Mutating an antibody Fv against an inorganic diphosphatase

The target is inorganic diphosphatase from Thermoprotei: MYLIPRKLKDLGAGTRVPNYIFVIIEVSAGSDVEYIYDEDLDLIVVNKVLRPPLRYSFNRGFIPGTRDVNGELLRSIVLSEHSFEPGSLVESKPLGVLNIQTKDLSIEEVVSVPHERIDPVYGRYKDINDLSKDLIHKITDFINRYYGEQRSVGDEIMINWRTSEYAKEKILESVKRASLERRS

The starting heavy (HC) and light (LC) chains, each numbered sequentially: VH: EVKLVESGGGLVQPGGSRKLSCAASGFLFDYFRMAWVRQAPGKGPEWVAFIRAREGRTYYADTVTGRFTISRENAKNTLYLEMSSLRSEDTAMYYCARIPHNPSIYNALDYWGQGTSVTVSS VL: DVVMTQTPLSLPVSLGDQASISCRSSQSLLDYYGDYDLHWYLQKPGQSPKLLIYKVSNRASGVPDRFSGSGSGTDFTLKISRVEAEDLGVYFCSQTAHKPYTFGGGTKLEIK

Backbone model:
């Protein structure tokens, strides 16, 4: 028998879910390197280097203690004045969900902002509908460039946005899914 | 559209090693879980290994654990299977396959390559 | 391990006949979400398997409606209402409800 230390994925989604969630940062805003949390290694590892001049226009991480319908950790974009280092835990407030669709893929990521104490400017937003058009376009431009560089995509990419109430429901479902997987 | 092309098979002696590759195109490879499935002559398919899209989580059949390693190179849209300590019972057609992202067909294999043959012969 | 037992092992038919293939699992295939994780594949001669039916009764893209699936618990059936020459080959059922995931041994659909 050996001791298995508690992994980042098992830290739980927060103490005030779903109004506030924990996000463990994988990728800092401004990074040209995409990192991903490896659950088996319990490490944030390099997945790929983005083709110049593309850089992440936002922070991105995972919500510990969650499972989506594909069995993956639920991911969140964290919009902020600040770039957060990989491995940082940021208490955040969900604003909505970004949906990216092709004919055979539907990716949903939470869009959140840090708690008001961490970022008082972005932390005042309550819903995706509070975001400026410029910020929506900045995110959309990144998504289009990111997927447009992947020659394996044959079909047009559709981008849809969902409200904070949808995001909270998705978070609660994902926490429940993760909890039930731990019992079995 | 969706295309999976395996390579790297062939004849190998018992105890030998092989590395299989699977070139993927026509979909956002990074977001799909991928699998290797093998089929011995005259038998049903057998799950060998699968790998998650983003977290690097892997699963291996008991028959290959410790001898085979599944990996992926997302920048190249390529799935790999490194095989070592090969045995005669590893002789099979090896298929690269895609696990759908949509929960409605969870863990089915919606696209298969044409396969690459591995023969372990003494 | 969940054992998947297909019957018959070989099913000779005439073109235009109805065909029925049975798959039985050693354990219930009910998943966490209330679905049965039972899938069907067709492997035509000289080809790799192709997904035909997923989660008991859902046809994969491009699969004709003469194929239908049914069943629950441990007993599942694939039916072909009017067999065509392109339907010939080996049919495999597969379960993904329990690790390790397993396949049946196959049912060969062939001309009398």
């Amino acid at each position: 028998m050996y001791l298995i230390p508690r992994k980042l994925k098992d830290l739980g989604a927060g103490t005030r879910v779903p109004n506030y969630i924990f996000v463990i940062i994988e990728v800092s805003a401004g990074s040209d390197v995409e990192y991903i949390y490896d659950e088996d290694l319990d490490l944030i590892v390099v997945n790929k280097v983005l083709r110049p001049p593309l850089r992440y226009s936002f922070n991105r991480g995972f919500i510990p203690g969650t499972r989506d319908v594909n069995g993956e950790l639920l991911r969140s974009i964290v919009l902020s004045e600040h770039s957060f280092e990989p491995g940082s835990l940021v208490e955040s407030k969900p604003l909505g969900v970004l949906n990216i669709q092709t004919k055979d893929l539907s990716i949903e990521e939470v869009v959140s902002v840090p708690h008001e104490r961490i970022d008082p400017v972005y932390g005042r937003y309550k819903d995706i509908n509070d975001l400026s058009k410029d910020l929506i376009h900045k995110i959309t431009d990144f998504i289009n460039r990111y997927y447009g560089e992947q020659r394996s995509v044959g079909d047009e990419i559709m981008i849809n946005w969902r409200t904070s109430e949808y995001a909270k429901e998705k978070i609660l479902e994902s926490v429940k899914r993760a909890s039930l997987e731990r019992r079995s | 559209e969706v295309k999976l092309v395996e390579s790297g098979g062939g004849l190998v002696q018992p105890g030998g090693s092989r590395k299989l590759s699977c070139a993927a195109s026509g979909f956002l490879f990074d977001y799909f879980r991928m699998a290797w499935v093998r089929q011995a002559p005259g038998k049903g398919p057998e799950w060998v290994a699968f790998i998650r899209a983003r977290e690097g989580r892997t699963y291996y059949a008991d028959t290959v654990t410790g001898r085979f390693t599944i990996s992926r190179e997302n920048a190249k849209n390529t799935l790999y299977l490194e095989m070592s300590s090969l045995r005669s019972e590893d002789t099979a057609m090896y298929y690269c396959a895609r696990i759908p992202h949509n929960p409605s067909i969870y863990n089915a294999l919606d696209y298969w390559g044409q396969g690459t043959s591995v023969t372990v012969s003494s | 391990d969940v054992v998947m037992t297909q019957t018959p092992l070989s099913l000779p038919v005439s073109l235009g006949d109805q065909a029925s293939i049975s798959c039985r699992s050693s354990q219930s295939l009910l998943d966490y979400y209330g679905d049965y994780d039972l899938h069907w594949y067709l492997q035509k001669p000289g080809q790799s398997p192709k997904l035909l039916i997923y989660k008991v009764s859902n046809r994969a893209s491009g699969v004709p409606d003469r194929f239908s699936g049914s069943g629950s618990g441990t007993d599942f059936t694939l039916k072909i209402s009017r067999v065509e020459a392109e339907d010939l080959g080996v049919y495999f059922c597969s379960q993904t409800a329990h690790k390790p995931y397993t396949f049946g041994g196959g049912t060969k659909l062939e001309i009398k």

All structures and outcomes here come from a computational model, and none has been checked by experiment.

What does LC Y32D, in CDR-L1, do to the starting design?

Prediction: The variant is more likely to bind, by the model, and becomes the reference. LC Tyr32 rested against target Leu180, which the smaller aspartate only grazes. Less contact does not explain a gain, though this site may prefer an acid to an aromatic ring.

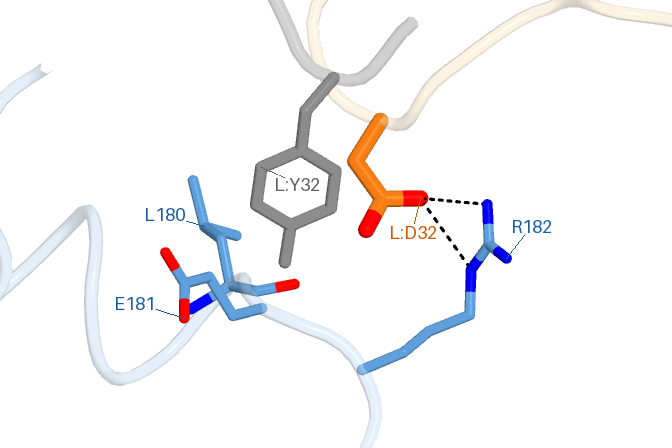
LC Y32D, with the old side chain in gray, the new one in orange, and target Leu180, Glu181 and Arg182 in blue. These views use one predicted model apiece and draw its polar contacts as dashes; some don't hold up in repeat predictions, and the text doesn't count them.

How does HC H101G, in CDR-H3, compare with the new reference?

Prediction: It underperforms in silico and is dropped. HC His101 hydrogen-bonds to target Asn70 and lies against Leu105, Ser106 and Ile107. Glycine keeps only faint contact with Asn70 and Leu105, so the loss probably reflects a missing ring that supplied both a polar bond and packing.

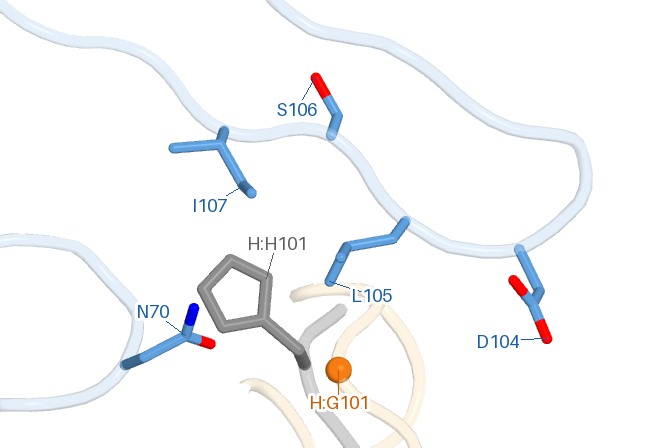
HC H101G with target Asn70, Leu105, Ser106 and Ile107.

What if the CDR-L1 acid is lengthened by LC D32E?

Prediction: The mutation is tolerated in the model, and the reference stays. LC Asp32 brushes target Leu180, while glutamate finds no lasting partner. The two acids fare alike, suggesting that this position needs no precise contact.

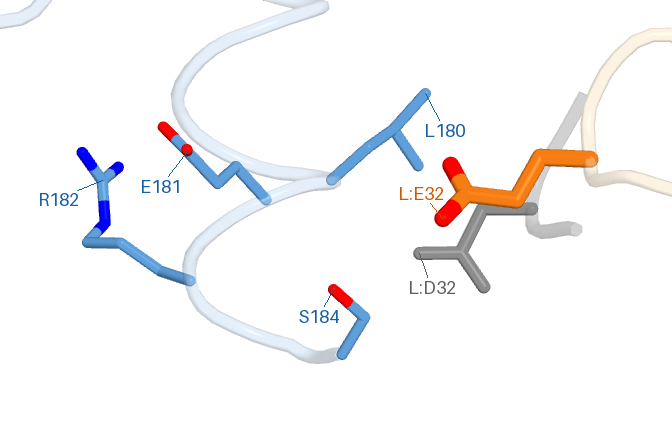
LC D32E with target Leu180, Glu181 and Arg182.

What happens next door with LC Y33F?

Prediction: Modelled binding is essentially unchanged, so tyrosine remains. LC Tyr33 has only marginal contact with target Arg177, whereas phenylalanine settles against Arg177 and Leu180. Elsewhere, HC Arg54 gains a hydrogen bond to target Tyr146, and HC Arg57 a salt bridge to Glu39. These additions bring no clear benefit.

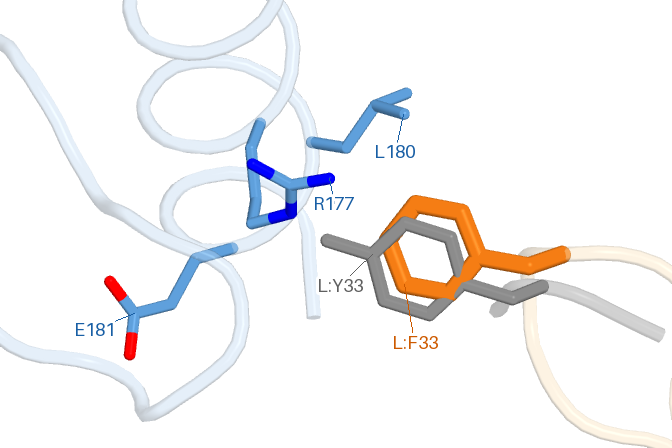
LC Y33F with target Arg177, Leu180 and Glu181.

How does HC Y31R, in CDR-H1, fare?

Prediction: The model finds it damaging, and it is discarded. HC Tyr31 nestles against target Leu105, Ile107 and Tyr147, hydrogen-bonding to the last. Arginine preserves these contacts but brings its positive charge close to target Arg60. Repulsion and a poorer match to this hydrophobic patch plausibly outweigh a salt bridge gained between HC Arg57 and target Glu39.

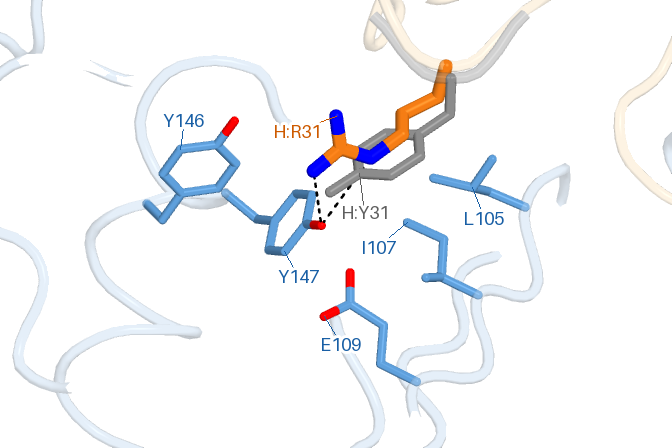
HC Y31R with target Leu105, Ile107, Tyr146 and Tyr147.

What follows from HC A53L, in CDR-H2?

Prediction: By the model, this variant is less likely to bind, so alanine stays. HC Ala53 just reaches target Glu72; leucine presses against it and adds a backbone hydrogen bond. The extra contacts do not account for the decline, although a bulky hydrophobic group may sit poorly beside an acidic loop residue.

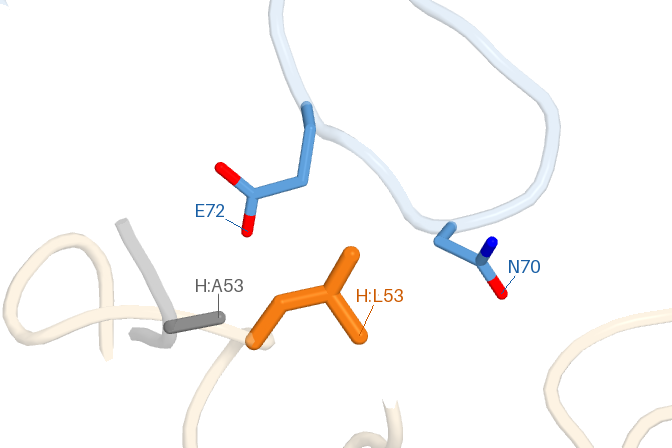
HC A53L with target Asn70 and Glu72.

What is the effect of HC T58R, further along CDR-H2?

Prediction: It outperforms the reference in silico and replaces it. HC Thr58 hardly reaches target Asp40, but the long, positive arginine forms a salt bridge with this loop residue, a likely source of the gain. Meanwhile, HC Ala75 comes to rest on target Lys48, and HC His101 loses its packing against Ile107.

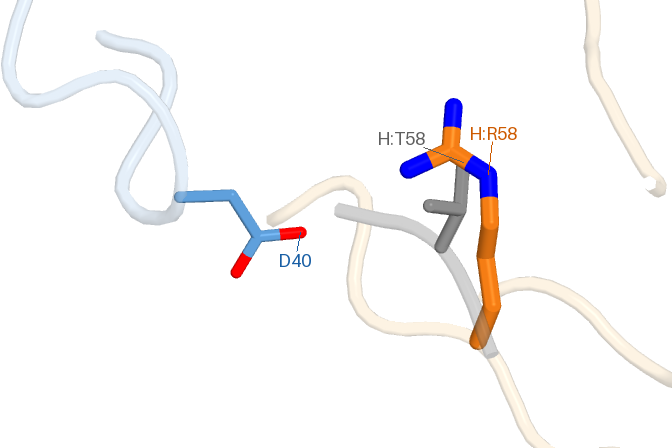
HC T58R with target Asp40.

What comes of reversing a CDR-H2 charge with HC E55K?

Prediction: The reversal is neutral in the model and is not kept. HC Glu55 sits near two target acids, Glu39 and Glu72. Lysine escapes that repulsion but lies along Ile36, Asp38 and Val45 without forming a salt bridge. HC His101 gains a hydrogen bond to the target Ser106 backbone, while HC Ala75 leaves Lys48.

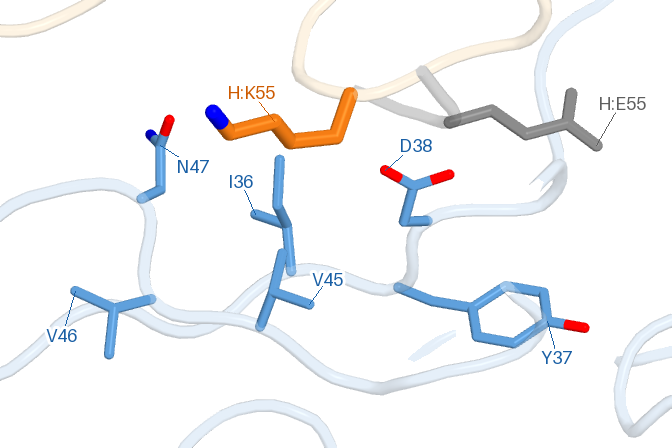
HC E55K, with the old binder laid onto the new pose, beside target Ile36, Asp38 and Val45.

How does the CDR-H2 pair HC R54Y/E55R perform?

Prediction: The pair is tolerated in silico, leaving the reference as it is. Like HC Arg54, tyrosine contacts target Ile36, but without placing a positive charge near Arg60. HC Arg55 trades the old acidic neighbours for target Val45. Relieving both repulsions yields no net gain, so they may cost little, or the mutations may offset each other.

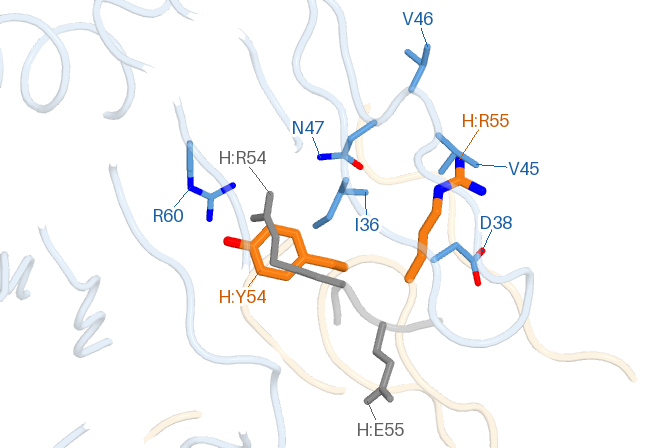
HC R54Y/E55R, with the old binder laid onto the new pose, beside target Ile36, Val45 and Arg60.

What does HC R57V do in the same loop?

Prediction: The variant is about as likely to bind, by the model, and arginine is retained. HC Arg57 lies near the similarly charged target Arg67. Valine removes that pairing and merely skims Asp40, while HC Arg52 picks up a salt bridge to target Glu39. In this pose, position 57 seems to contribute little.

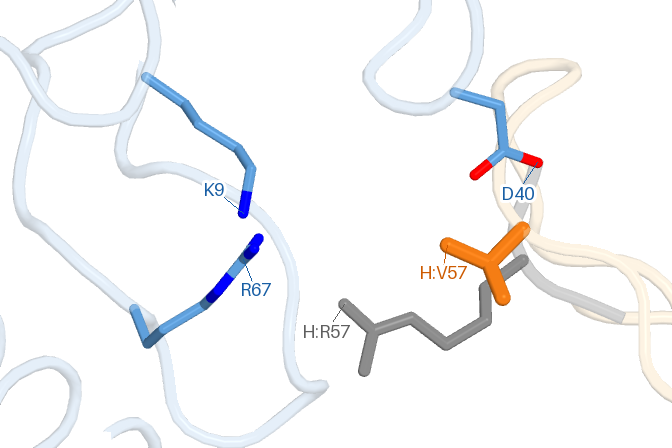
HC R57V with target Lys9, Asp40 and Arg67.

What if HC R58W puts an aromatic ring in CDR-H2?

Prediction: The swap is damaging in the model and is set aside. HC Arg58 loses its salt bridge to target Asp40, and tryptophan makes no persistent contact. Other contacts rearrange, including a new bridge from HC Arg52 to target Glu39, without compensating. Arginine beats both threonine and tryptophan, which points to charge and reach rather than bulk.

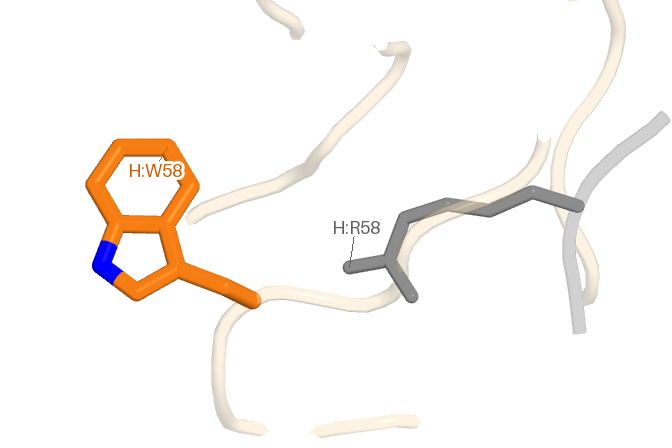
HC R58W, with the old binder laid onto the new pose and no target residue close enough to draw.

How does HC G26K, at the start of CDR-H1, compare?

Prediction: It makes no appreciable difference in silico, so glycine stays. HC Gly26 is in glancing contact with target Ser152 and Asp155. Lysine only brushes Asp155 and forms no salt bridge, probably leaving its charge with little to do at the interface's edge.

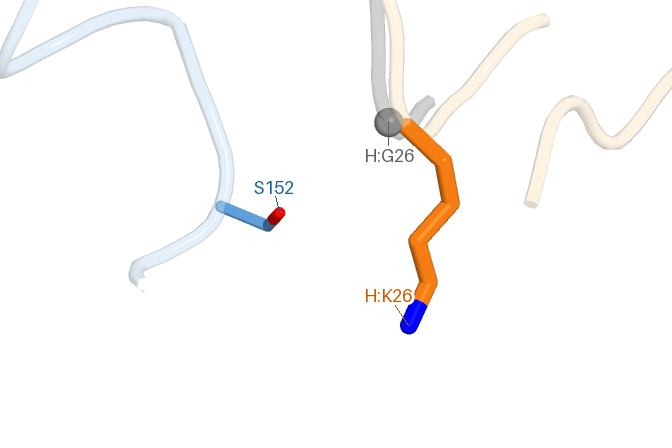
HC G26K with target Ser152.

What happens when HC L28M/G56H alters CDR-H1 and CDR-H2 together?

Prediction: The combination is advantageous in the model and becomes the reference. HC Met28 keeps leucine's contacts with target Leu105, Tyr147 and Gln150, extends to Val153, and makes a backbone hydrogen bond to Ser152. HC His56 hydrogen-bonds to target Asp40, which glycine scarcely reached.

The pose also shifts. HC Arg52 gains a salt bridge to target Glu181, HC Arg54 makes a backbone hydrogen bond to Glu72, and HC Glu55 moves away from that acid's charge. HC Asp30 loses its bridge to target Lys48, and HC Tyr31 its packing on Tyr147. Neither mutation can be credited alone.

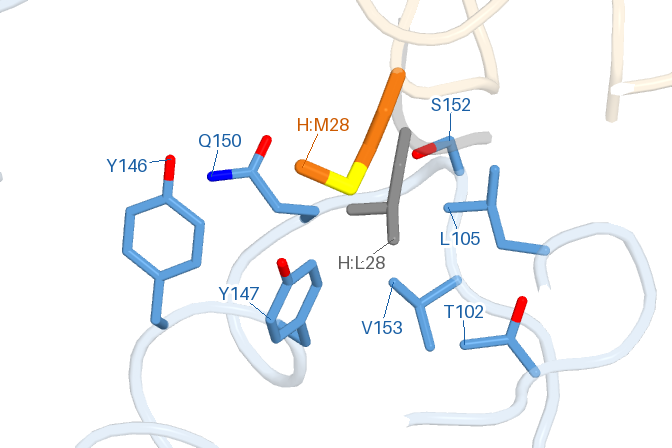
HC L28M with target Leu105, Tyr147, Gln150, Ser152 and Val153.

What does HC N102K change in CDR-H3?

Prediction: This variant outperforms in silico and is adopted. HC Asn102 only grazes target Val69 and Asn70. Lysine instead stretches along the loop residues Asp104, Leu105 and Ser106 and hydrogen-bonds to the Thr102 backbone. Its long chain and terminal amine probably suit that loop, even though HC Met28 loses its bond to target Ser152.

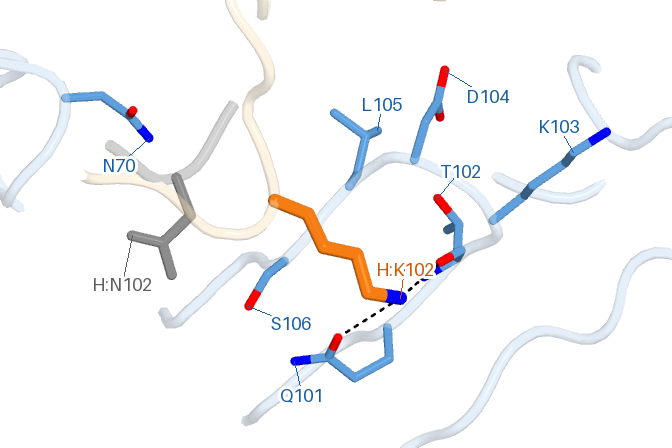
HC N102K with target Thr102, Asp104, Leu105 and Ser106.

The best design overall carries LC Y32D and HC L28M/G56H/T58R/N102K. It is predicted to be far more likely to bind than the start, with a confidently modelled interface.

Its sequence is: VH: EVKLVESGGGLVQPGGSRKLSCAASGFMFDYFRMAWVRQAPGKGPEWVAFIRAREHRRYYADTVTGRFTISRENAKNTLYLEMSSLRSEDTAMYYCARIPHKPSIYNALDYWGQGTSVTVSS VL: DVVMTQTPLSLPVSLGDQASISCRSSQSLLDDYGDYDLHWYLQKPGQSPKLLIYKVSNRASGVPDRFSGSGSGTDFTLKISRVEAEDLGVYFCSQTAHKPYTFGGGTKLEIK

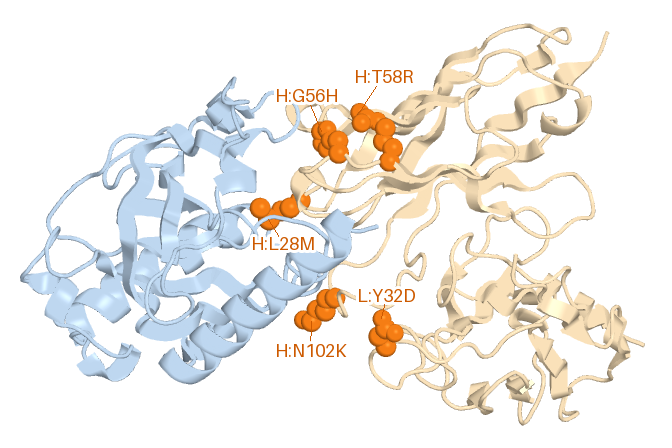
The final complex, with the target in pale blue, the binder in pale orange, and side chains that differ from the start as orange spheres.

For this target, the predictions favor close coverage of its Thr102 to Ile107 stretch and the helix residues Tyr147 and Gln150. Aromatic HC Tyr31 and Phe32 cover Leu105, and flexible, nonpolar HC Met28 meets the helix. HC Arg98 pairs with target Asp104, while HC His101 and Lys102 combine packing with hydrogen bonds to the target backbone.

Around CDR-H2, the model favors positive or polar side chains facing acids, with HC Arg52 and Arg57 bridging to target Glu181. Small HC Ala53 suffices for a backbone bond to target Glu72. HC Arg58 and His56 entered through improved variants, but their bonds to target Asp40 are absent from the final interface, so their lasting role is uncertain. At LC 32, an acid is preferred to tyrosine.

The predictions argue against glycine at HC 101, arginine at HC 31, leucine at HC 53 and tryptophan at HC 58. They also caution that adding a contact or removing a like-charge pair does not necessarily improve a design.